A glutamate on a helix stands out in this binding site, offering a negative charge beside a largely hydrophobic surface. It belongs to the target, an HPr family phosphocarrier protein from unclassified Oscillospiraceae, and the binder is an antibody Fv. The structures and binding effects described here may be plausible, but all are computed rather than measured.

Target sequence: MEMKIRLATVQDAAMFVTKMENIAGDADLKLGSRTVDAKSLIGVLQLGVGQETVLDIHSDQEGERMKDVLKAYIV

Starting design: VH: EVQLLESGGGLVQPGGSLRLSCAASGFTFSGRLMNWVRQAPGKGLEWVSSIFVLINLTYYADSLKGRFTISRDNSKNTLYLQMNSLRAEDTAVYYCARFGRESYDIWGQGTLVTVSS VL: QSVLTQPPSASGTPGQRVTISCTGTSSNIGGDDFVSWYQQLPGTAPKLLIYGNNYRPSGVPNRFSGSKSGTSASLAISGLRSEDFADYYCGTTLDKGPYVVFGGGTRLEIK

Co-folded model of the target and the binder:
């Protein structure tokens, strides 16, 4: 499942990764051709805060559950 | 087995200092949001401080700003609370807690801090 | 004063059902915030009982259930047992804080 998100600040990125650590399965954060592990704060910060990015949660069941949890970041 | 174990509580005079420790095991400590929560005798639960362990980003209850410092040592998987200028109202059991699932999902057993003349 | 209001006490008899309320505002429980519940047995640390309004962690019996409606949340305990004598706290994450805010707690007595 894919959704567009924006992490406006370093705190937003840190909280986002904290929320992602509880999901089952893999998730990726993408900016153009760049892909990082959405569960890695270092990776997420390397994409840079403030960018519109695509979150790909590989499990559609987990993705549907996370829509509400991640609502503040969805653009 | 996921565990948190607090230590360093004791009896201290007003104006004194004390450092609490919380040893973490059974999970990736550096990736977590870790917390101190306290409970005064006969009272409810009160959030004290939080830290995003990896990036050392810290937060404090407004009433405690300037007196307490949360920190960690990632090589020891240990969370700390440095408490200075202690007052009688700081008397409480201090719990270490892990944030997960929009809640505190793992708690330590607590360590008692008593501030008394 | 806590942002979240709980009755200070509740009581029931073994085998009965009891509910404990947690009343917030439109900016927390009535909004997008998630409610959690914690059980604190006498002389012990709190334990997570309910998260995400109505989910149970592994090991929590299904006689514990959570719900959320409007600006209020409820913890229901069915089939009351003597070991359910404890203090119960609700909590939410406020919309911008990386922490949980607790209700005042409810002492449940088993008669």
């Amino acid at each position: 499942m894919e959704m567009k998100i924006r992490l406006a600040t370093v705190q937003d990125a840190a909280m986002f990764v904290t929320k992602m650590e509880n999901i089952a399965g893999d998730a990726d954060l993408k900016l153009g051709s760049r892909t990082v592990d959405a569960k890695s704060l270092i990776g997420v910060l390397q994409l840079g805060v403030g960018q519109e990015t695509v979150l790909d949660i590989h499990s559609d069941q987990e993705g549907e559950r996370m829509k509400d949890v991640l609502k503040a970041y969805i653009v | 087995e996921v565990q948190l174990l607090e230590s360093g509580g004791g009896l201290v005079q007003p104006g004194g200092s004390l450092r609490l420790s919380c040893a973490a095991s059974g999970f990736t400590f550096s990736g977590r949001l870790m917390n101190w929560v306290r409970q005064a005798p006969g009272k409810g639960l009160e959030w004290v401080s939080s830290i995003f362990v990896l990036i050392n980003l810290t937060y404090y209850a407004d009433s405690l700003k300037g007196r307490f410092t949360i920190s960690r040592d990632n090589s020891k998987n240990t969370l700390y609370l440095q408490m200075n200028s202690l007052r009688a109202e700081d008397t409480a059991v201090y719990y270490c807690a892990r944030f997960g699932r929009e809640s505190y999902d793992i708690w330590g057993q607590g360590t008692l801090v008593t501030v008394s003349s | 004063q806590s942002v979240l209001t709980q009755p200070p006490s509740a009581s029931g008899t073994p085998g009965q059902r009891v509910t404990i309320s947690c009343t917030g505002t439109s900016s927390n429980i009535g909004g997008d915030d998630f409610v959690s519940w914690y059980q604190q047995l006498p002389g012990t640390a709190p334990k997570l009982l309910i998260y995400g309004n109505n989910y149970r962690p592994s090991g929590v019996p299904n006689r514990f259930s959570g719900s959320k409606s409007g600006t209020s949340a409820s913890l229901a305990i069915s089939g009351l047992r003597s070991e359910d004598f404890a203090d119960y706290y609700c909590g939410t994450t406020l919309d911008k804080g990386p922490y949980v805010v607790f209700g005042g707690g409810t002492r449940l007595e088993i008669k």

Numbering is sequential along each chain. Binder residues are labelled VH or VL, and unlabelled residues are the target's.

At the start, that glutamate, Glu21, forms a salt bridge with VH Arg32, while Lys19 pairs with VH Glu102. VH Phe52 rests against Ala14 and Met15, and VH Leu54 against Leu41 and Ile42. Each candidate is made from the best design so far, the parent sequence, and compared with it.

## Candidate 1

If we mutate VH Gly100 to Leu and VL Asp32 to His, do we lose predicted affinity?

Result: No, we gain it, and this becomes the parent sequence. The glycine only grazes Asn22, whereas leucine supplies a side chain to lean on Glu21. Histidine gives up the aspartate's salt bridge to Lys71 and settles against Asp68 and Val69. The added packing may help, but the pose also shifts, and neither mutation can be credited alone.

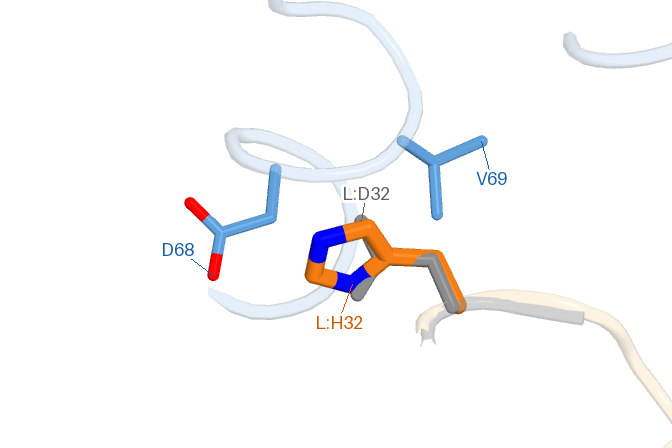
VL Asp32 (gray, overlaid on the new pose) to His (orange), beside target Asp68 and Val69 (blue). Only one of the repeated predictions is pictured each time, with dashes for its possible hydrogen bonds; the text counts only contacts that most of the models share.

## Candidate 2

Is the variant with VH Arg101 to Thr and VL Phe34 to Asn predicted to bind worse than the parent sequence?

Result: Yes, far worse. Threonine meets Asn22 instead of Glu21, and neighbouring VH Leu100 also leaves Glu21. Asparagine finds no lasting replacement for the phenylalanine's contact with Asn22. Both smaller side chains probably cover this helix less well.

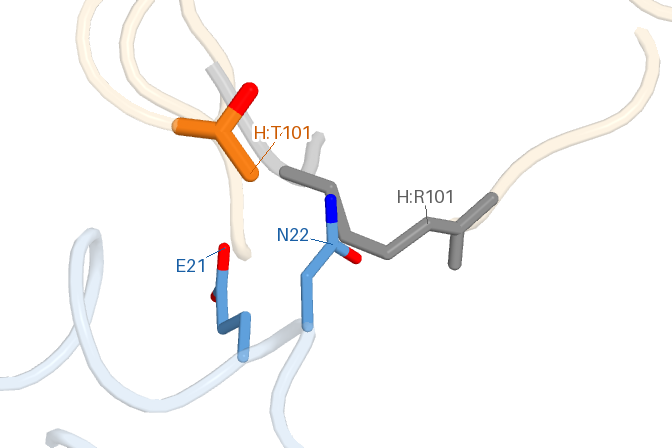
VH Arg101 to Thr, with Glu21 and Asn22.

## Candidate 3

How do VH Gly31 to Glu and VH Leu100 to Phe change modelled affinity?

Result: They probably raise it, and both are carried forward. Where glycine has no stable partner, glutamate hydrogen-bonds to Ser40 and the Leu41 backbone and lies against Ile42. Phenylalanine keeps the leucine's contact with Glu21. A carboxylate suits hydroxyl and backbone donors, making the new bonds a likely, though unproven, explanation.

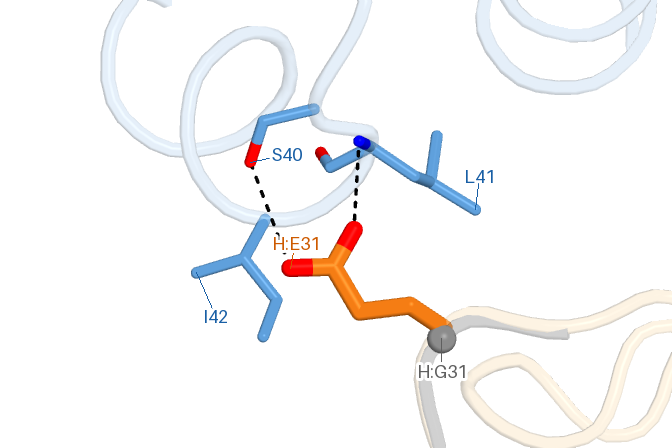
VH Gly31 to Glu, with Ser40, Leu41 and Ile42.

## Candidate 4

How would you characterise the impact of VH Ser30 to Ile, VH Arg101 to Pro and VH Glu102 to Leu on the bound state?

Result: It is predicted to be greatly destabilised. Proline, which cannot donate hydrogen bonds, loses the arginine's bonds to Glu21. Leucine still touches Asn22 but forfeits the Lys19 salt bridge, and isoleucine makes no steady contact. VL Asp95 takes up Lys19, apparently without compensating.

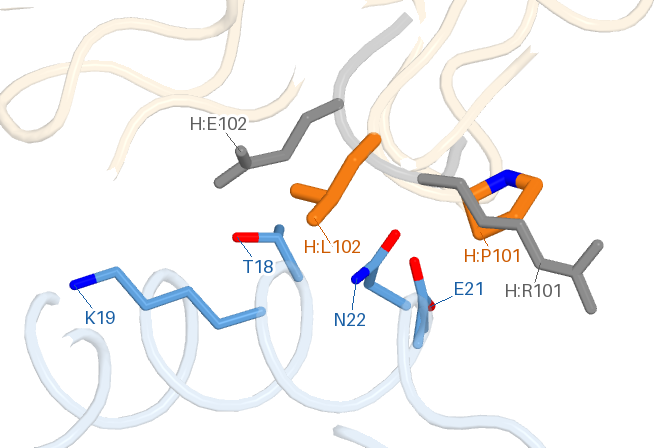
VH Arg101 to Pro and VH Glu102 to Leu, with Lys19, Glu21 and Asn22.

## Candidate 5

Are VH Glu102 to Leu, VL His32 to Ser and VL Tyr55 to Lys deleterious to predicted binding?

Result: Yes, severely. The Lys19 salt bridge goes again, serine loses the histidine's contact with Asp68, and lysine brings a potentially repulsive positive charge near Arg65. VH Glu31 also loses its hydrogen bonds, so several causes are possible.

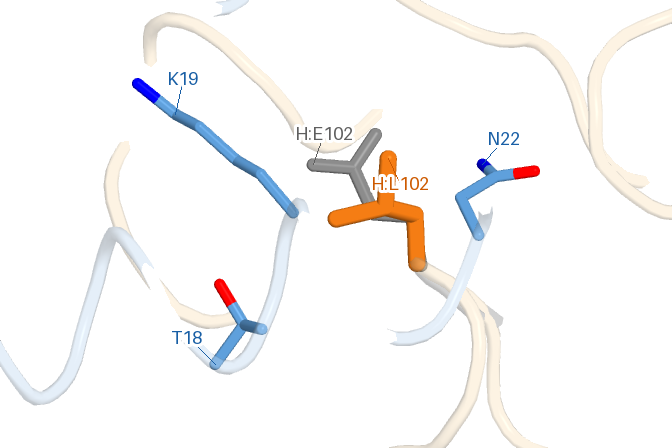
VH Glu102 to Leu, with Thr18, Lys19 and Asn22.

## Candidate 6

If we mutate VH Ile55 to Met and VH Arg101 to Ser, do we lose affinity?

Result: Yes, predicted affinity falls sharply. In the parent sequence, isoleucine rests on Val10 and arginine hydrogen-bonds to Glu21. Serine may be too short to stand in for arginine, but this candidate cannot be placed reliably, so its contacts are unknown.

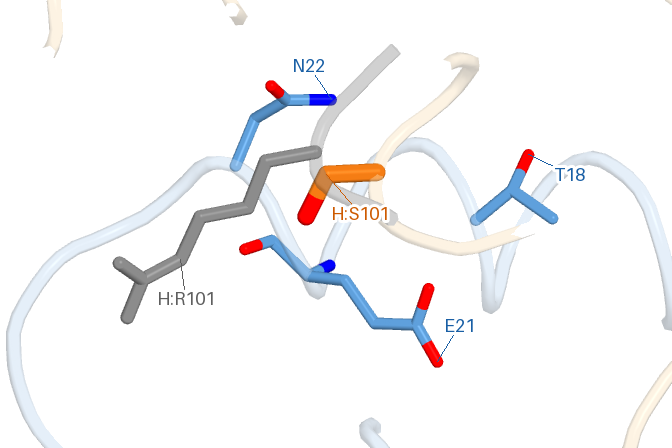
VH Arg101 to Ser, with Thr18, Glu21 and Asn22.

## Candidate 7

Is the variant with VH Phe52 to Gln and VL Pro98 to His expected to bind worse than the parent sequence?

Result: Yes, much worse. The phenylalanine covers Ala14, Met15 and Thr18, whereas glutamine merely brushes Ala14 and Leu41. Histidine loses the proline's contact with Met15, and VH Glu31 disengages. Polar replacements seem poorly suited to this mostly nonpolar patch.

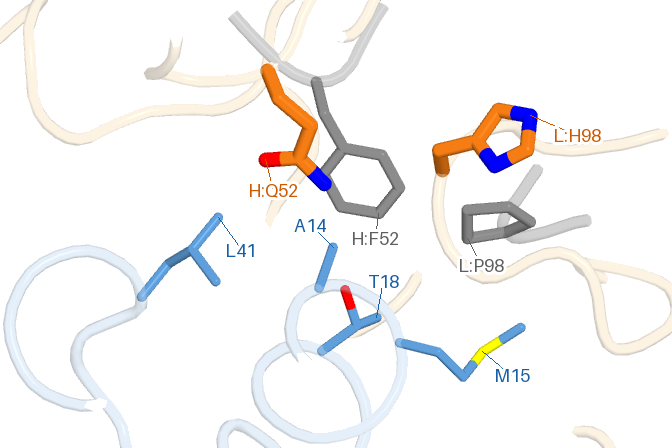
VH Phe52 to Gln and VL Pro98 to His, with Ala14, Met15, Thr18 and Leu41.

## Candidate 8

How do VH Leu54 to Asp, VL His32 to Gln and VL Phe34 to Arg change computed affinity?

Result: They probably lower it greatly. Charges replace the leucine on Leu41 and Ile42 and the phenylalanine on Asn22, Met66 and Val69, while the histidine ring on Asp68 is removed. Burying charge against hydrophobic residues is costly, though no dependable pose emerges to support that explanation.

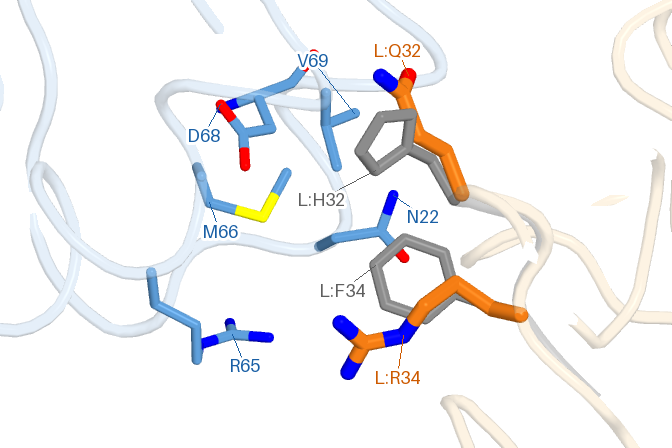
VL Phe34 to Arg and VL His32 to Gln, overlaid on the earlier pose, with Asn22, Met66, Asp68 and Val69.

## Candidate 9

What do VH Ile55 to Met, VH Leu57 to Met and VH Arg101 to Lys do to the bound state?

Result: The modelled complex is strongly destabilised. The original residues meet Val10, Gln11 and Glu21, respectively, but the new arrangement is too uncertain to read. Since charge and hydrophobic character are preserved, side-chain shape or hydrogen-bonding geometry may matter.

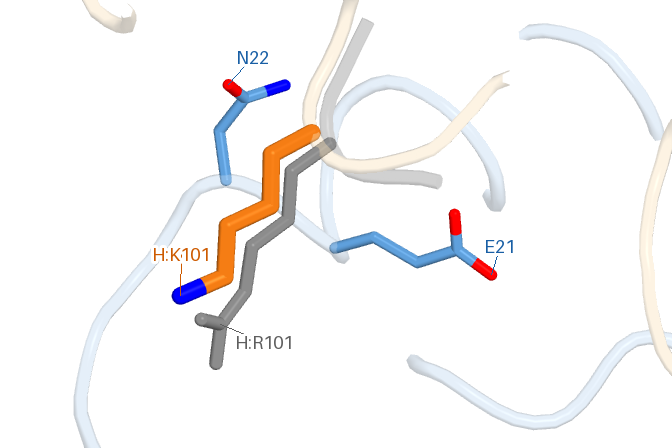
VH Arg101 to Lys, with Glu21 and Asn22.

## Candidate 10

Are VH Leu57 to Phe, VL Phe34 to Thr and VL Tyr55 to Arg harmful to predicted binding?

Result: Yes, very harmful. Threonine loses the ring's packing against Asn22, Met66 and Val69. Arginine bonds to the Asn22 backbone but sits near the similarly charged Arg65. The pose moves, with VH Phe57 meeting Val10 rather than Gln11 and VH Glu31 losing its hydrogen bonds. The losses apparently outweigh the gains.

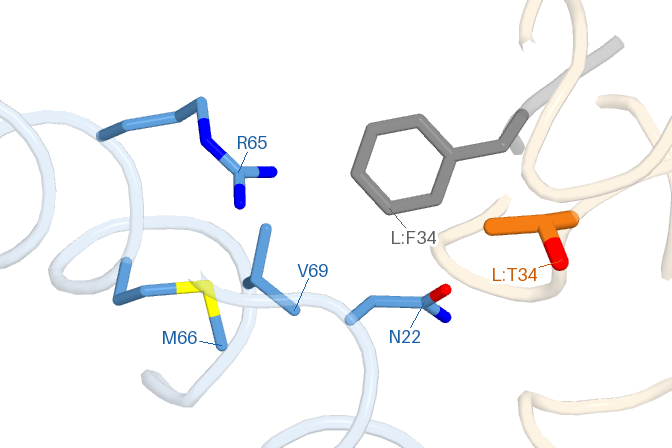
VL Phe34 to Thr, with Asn22, Arg65, Met66 and Val69.

## Candidate 11

If we mutate VH Phe99 to Gln, VH Phe100 to Leu and VL Asp33 to Ser, do we lose affinity?

Result: No, predicted affinity rises, and all three enter the parent sequence. Glutamine gives up the contact with Thr18, the restored leucine stays on Glu21, and VL position 33 has no steady partner before or after. These contacts do not explain the gain. It may be indirect: VH Glu31 adds packing against Ser40 and a bond to the Ile42 backbone, although VH Arg101 loses its bond to the Glu21 backbone.

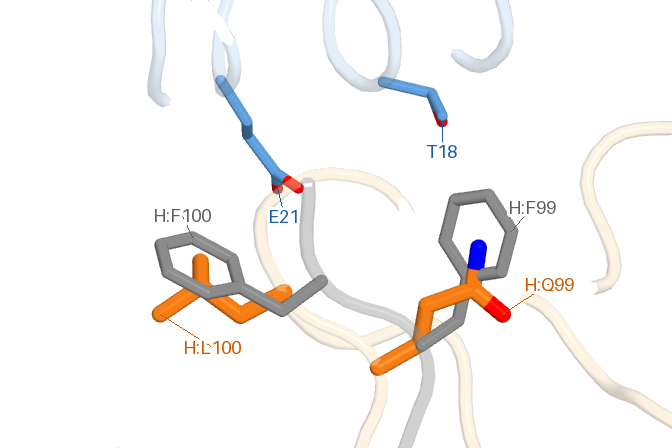
VH Phe100 to Leu and VH Phe99 to Gln, with Thr18 and Glu21.

## Candidate 12

Is the variant with VH Leu100 to Val and VL Pro98 to Leu a weaker predicted binder than the parent sequence?

Result: Yes, far weaker. The shorter valine scarcely reaches Glu21. VL Leu98 touches Ala14 as well as Met15, but the pose changes and VH Glu31 loses its bonds to Ser40 and Leu41. Extra local packing may come at the expense of the overall fit.

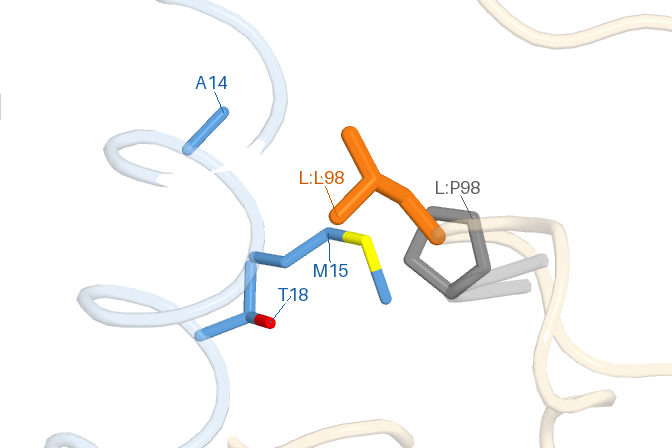
VL Pro98 to Leu, with Ala14, Met15 and Thr18.

## Candidate 13

How do VH Leu54 to Ser and VL Gly97 to Leu change expected affinity?

Result: They probably reduce it greatly. Serine keeps only a glancing contact with Ile42, where leucine covers both Leu41 and Ile42. VL Leu97 only skims Gln11 and Met15, adding little to the glycine. The binder repositions and VH Glu31 loses its bonds to the target backbone, perhaps for lack of hydrophobic support nearby.

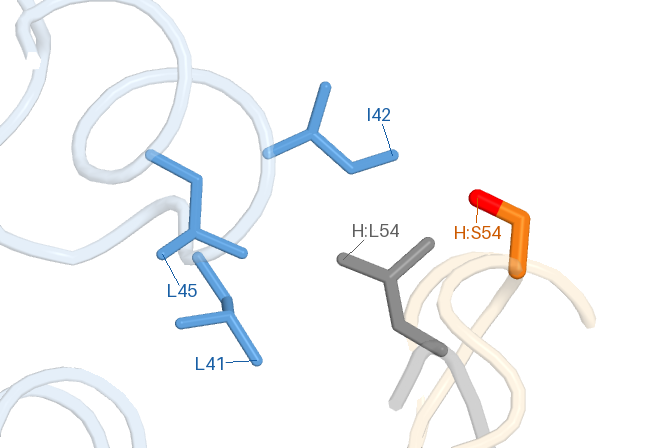
VH Leu54 to Ser, with Leu41, Ile42 and Leu45.

## Candidate 14

How do VH Ile55 to Met and VL Pro98 to Tyr affect the bound state?

Result: Its predicted stability drops steeply. Compact residues on Val10 and Met15 give way to a flexible chain and a bulky ring. They may fit poorly, but there is no trustworthy pose to show how.

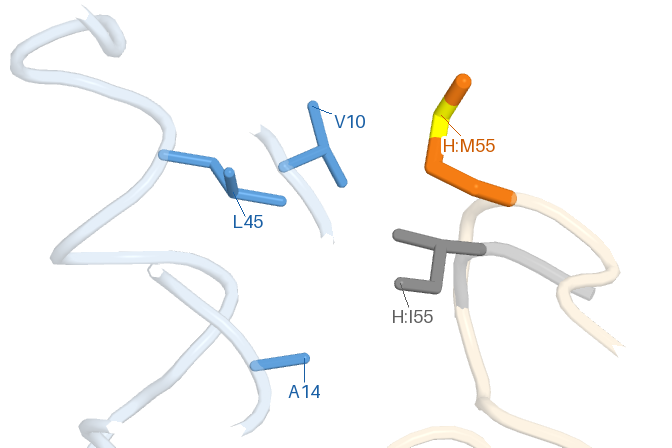
VH Ile55 to Met, with Val10, Ala14 and Leu45.

## Candidate 15

Are VH Glu31 to Gln and VL His32 to Tyr deleterious to binding?

Result: No, they are predicted to be about neutral, and the parent sequence stays. Glutamine keeps the bonds to Ser40 and the Leu41 backbone, though not the one to Ile42. Tyrosine covers Asp68 and Val69 as histidine does. This suggests that hydrogen bonding matters more than charge at VH position 31.

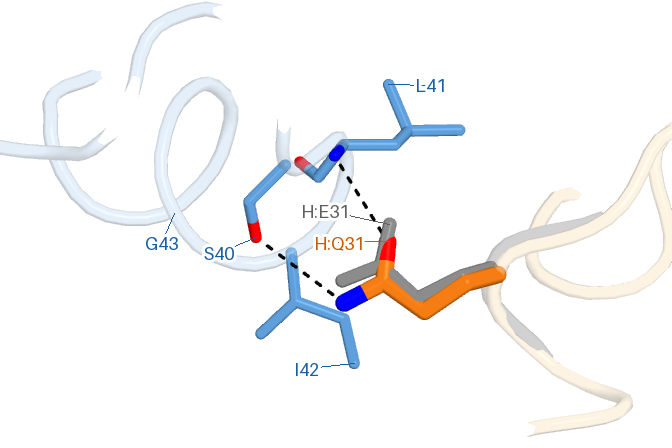
VH Glu31 to Gln, with Ser40, Leu41, Ile42 and Gly43.

## Candidate 16

If we mutate VH Phe52 to Tyr and VL Pro98 to Leu, do we lose affinity?

Result: Yes, computed affinity falls a long way. Tyrosine keeps Ala14 and adds Leu41, while leucine keeps Met15 and adds Thr18. VH Glu31 loses its bond to the Ile42 backbone, but that loss is tolerated in candidate 15, so the contacts leave this drop unexplained.

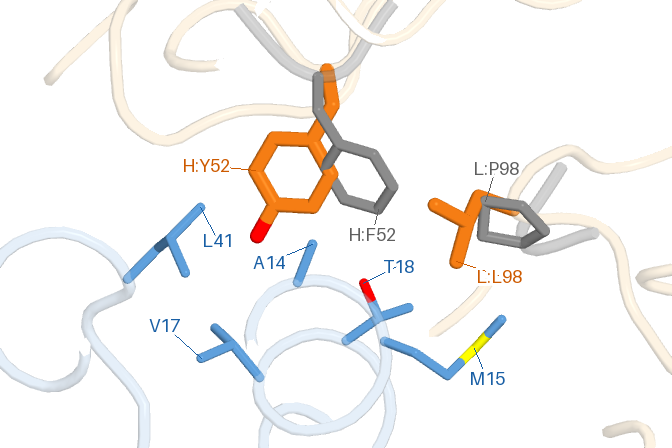
VH Phe52 to Tyr and VL Pro98 to Leu, with Ala14, Met15, Thr18 and Leu41.

## Candidate 17

Is the variant with VH Ser30 to Phe, VH Ile55 to Tyr and VH Glu102 to Trp predicted to bind worse than the parent sequence?

Result: Yes, far worse. Large rings replace a serine at the edge of Ile42, the isoleucine on Val10, and the glutamate that bonds to Lys19 and Asn22. Crowding and lost charge pairing are plausible causes, although the binder's position remains unresolved.

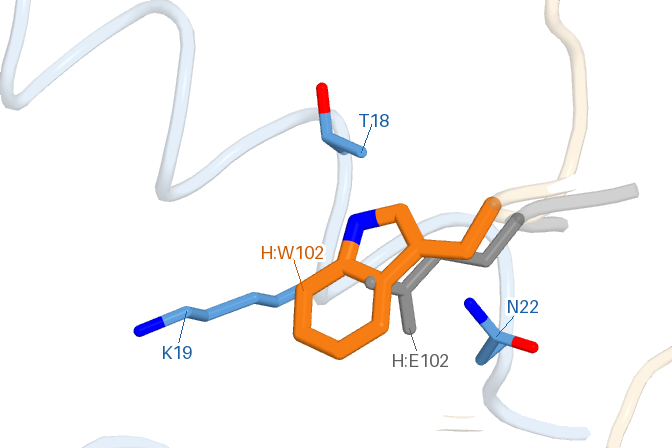
VH Glu102 to Trp, with Thr18, Lys19 and Asn22.

## What the target asks of a binder

Candidate 11 is the best overall, with far better predicted binding than the start. It carries VH Gly31 to Glu, VH Phe99 to Gln, VH Gly100 to Leu, VL Asp32 to His and VL Asp33 to Ser.

Final design: VH: EVQLLESGGGLVQPGGSLRLSCAASGFTFSERLMNWVRQAPGKGLEWVSSIFVLINLTYYADSLKGRFTISRDNSKNTLYLQMNSLRAEDTAVYYCARQLRESYDIWGQGTLVTVSS VL: QSVLTQPPSASGTPGQRVTISCTGTSSNIGGHSFVSWYQQLPGTAPKLLIYGNNYRPSGVPNRFSGSKSGTSASLAISGLRSEDFADYYCGTTLDKGPYVVFGGGTRLEIK

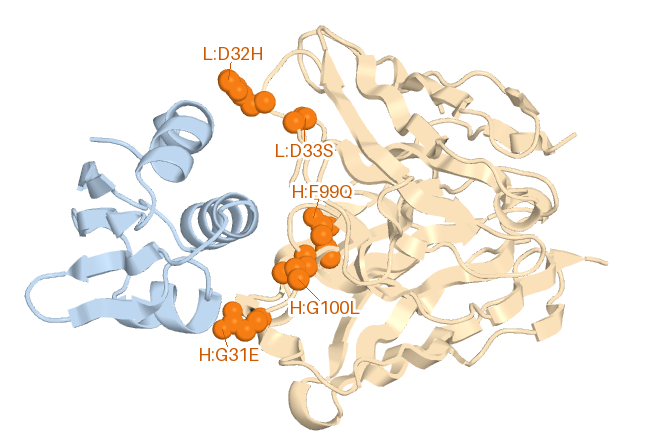
The final complex, with the target pale blue, the binder pale orange and side chains that differ from the start as orange spheres.

Because the mutations come in groups, each position's preference is an inference. The predictions favour glutamate or glutamine at VH position 31, bonding to Ser40 and the adjacent backbone. Around Glu21 they favour keeping VH Arg32 and VH Arg101, with leucine or phenylalanine at VH position 100, while VH Glu102 pairs with Lys19.

For packing, they favour VH Phe52 on Ala14, VH Leu54 on Leu41 and Ile42, VH Ile55 on Val10, VH Leu57 on Gln11 and VL Pro98 on Met15. Rings suit the remaining surface: VL Phe34 against Asn22 and Met66, and histidine or tyrosine at VL position 32 against Asp68 and Val69.

They disfavour polar replacements for VH Phe52, VH Leu54 or VL Phe34, positive charge near Arg65, and substitutions of VH Ile55, VH Arg101, VH Glu102 or VL Pro98, even those that look conservative or add contacts.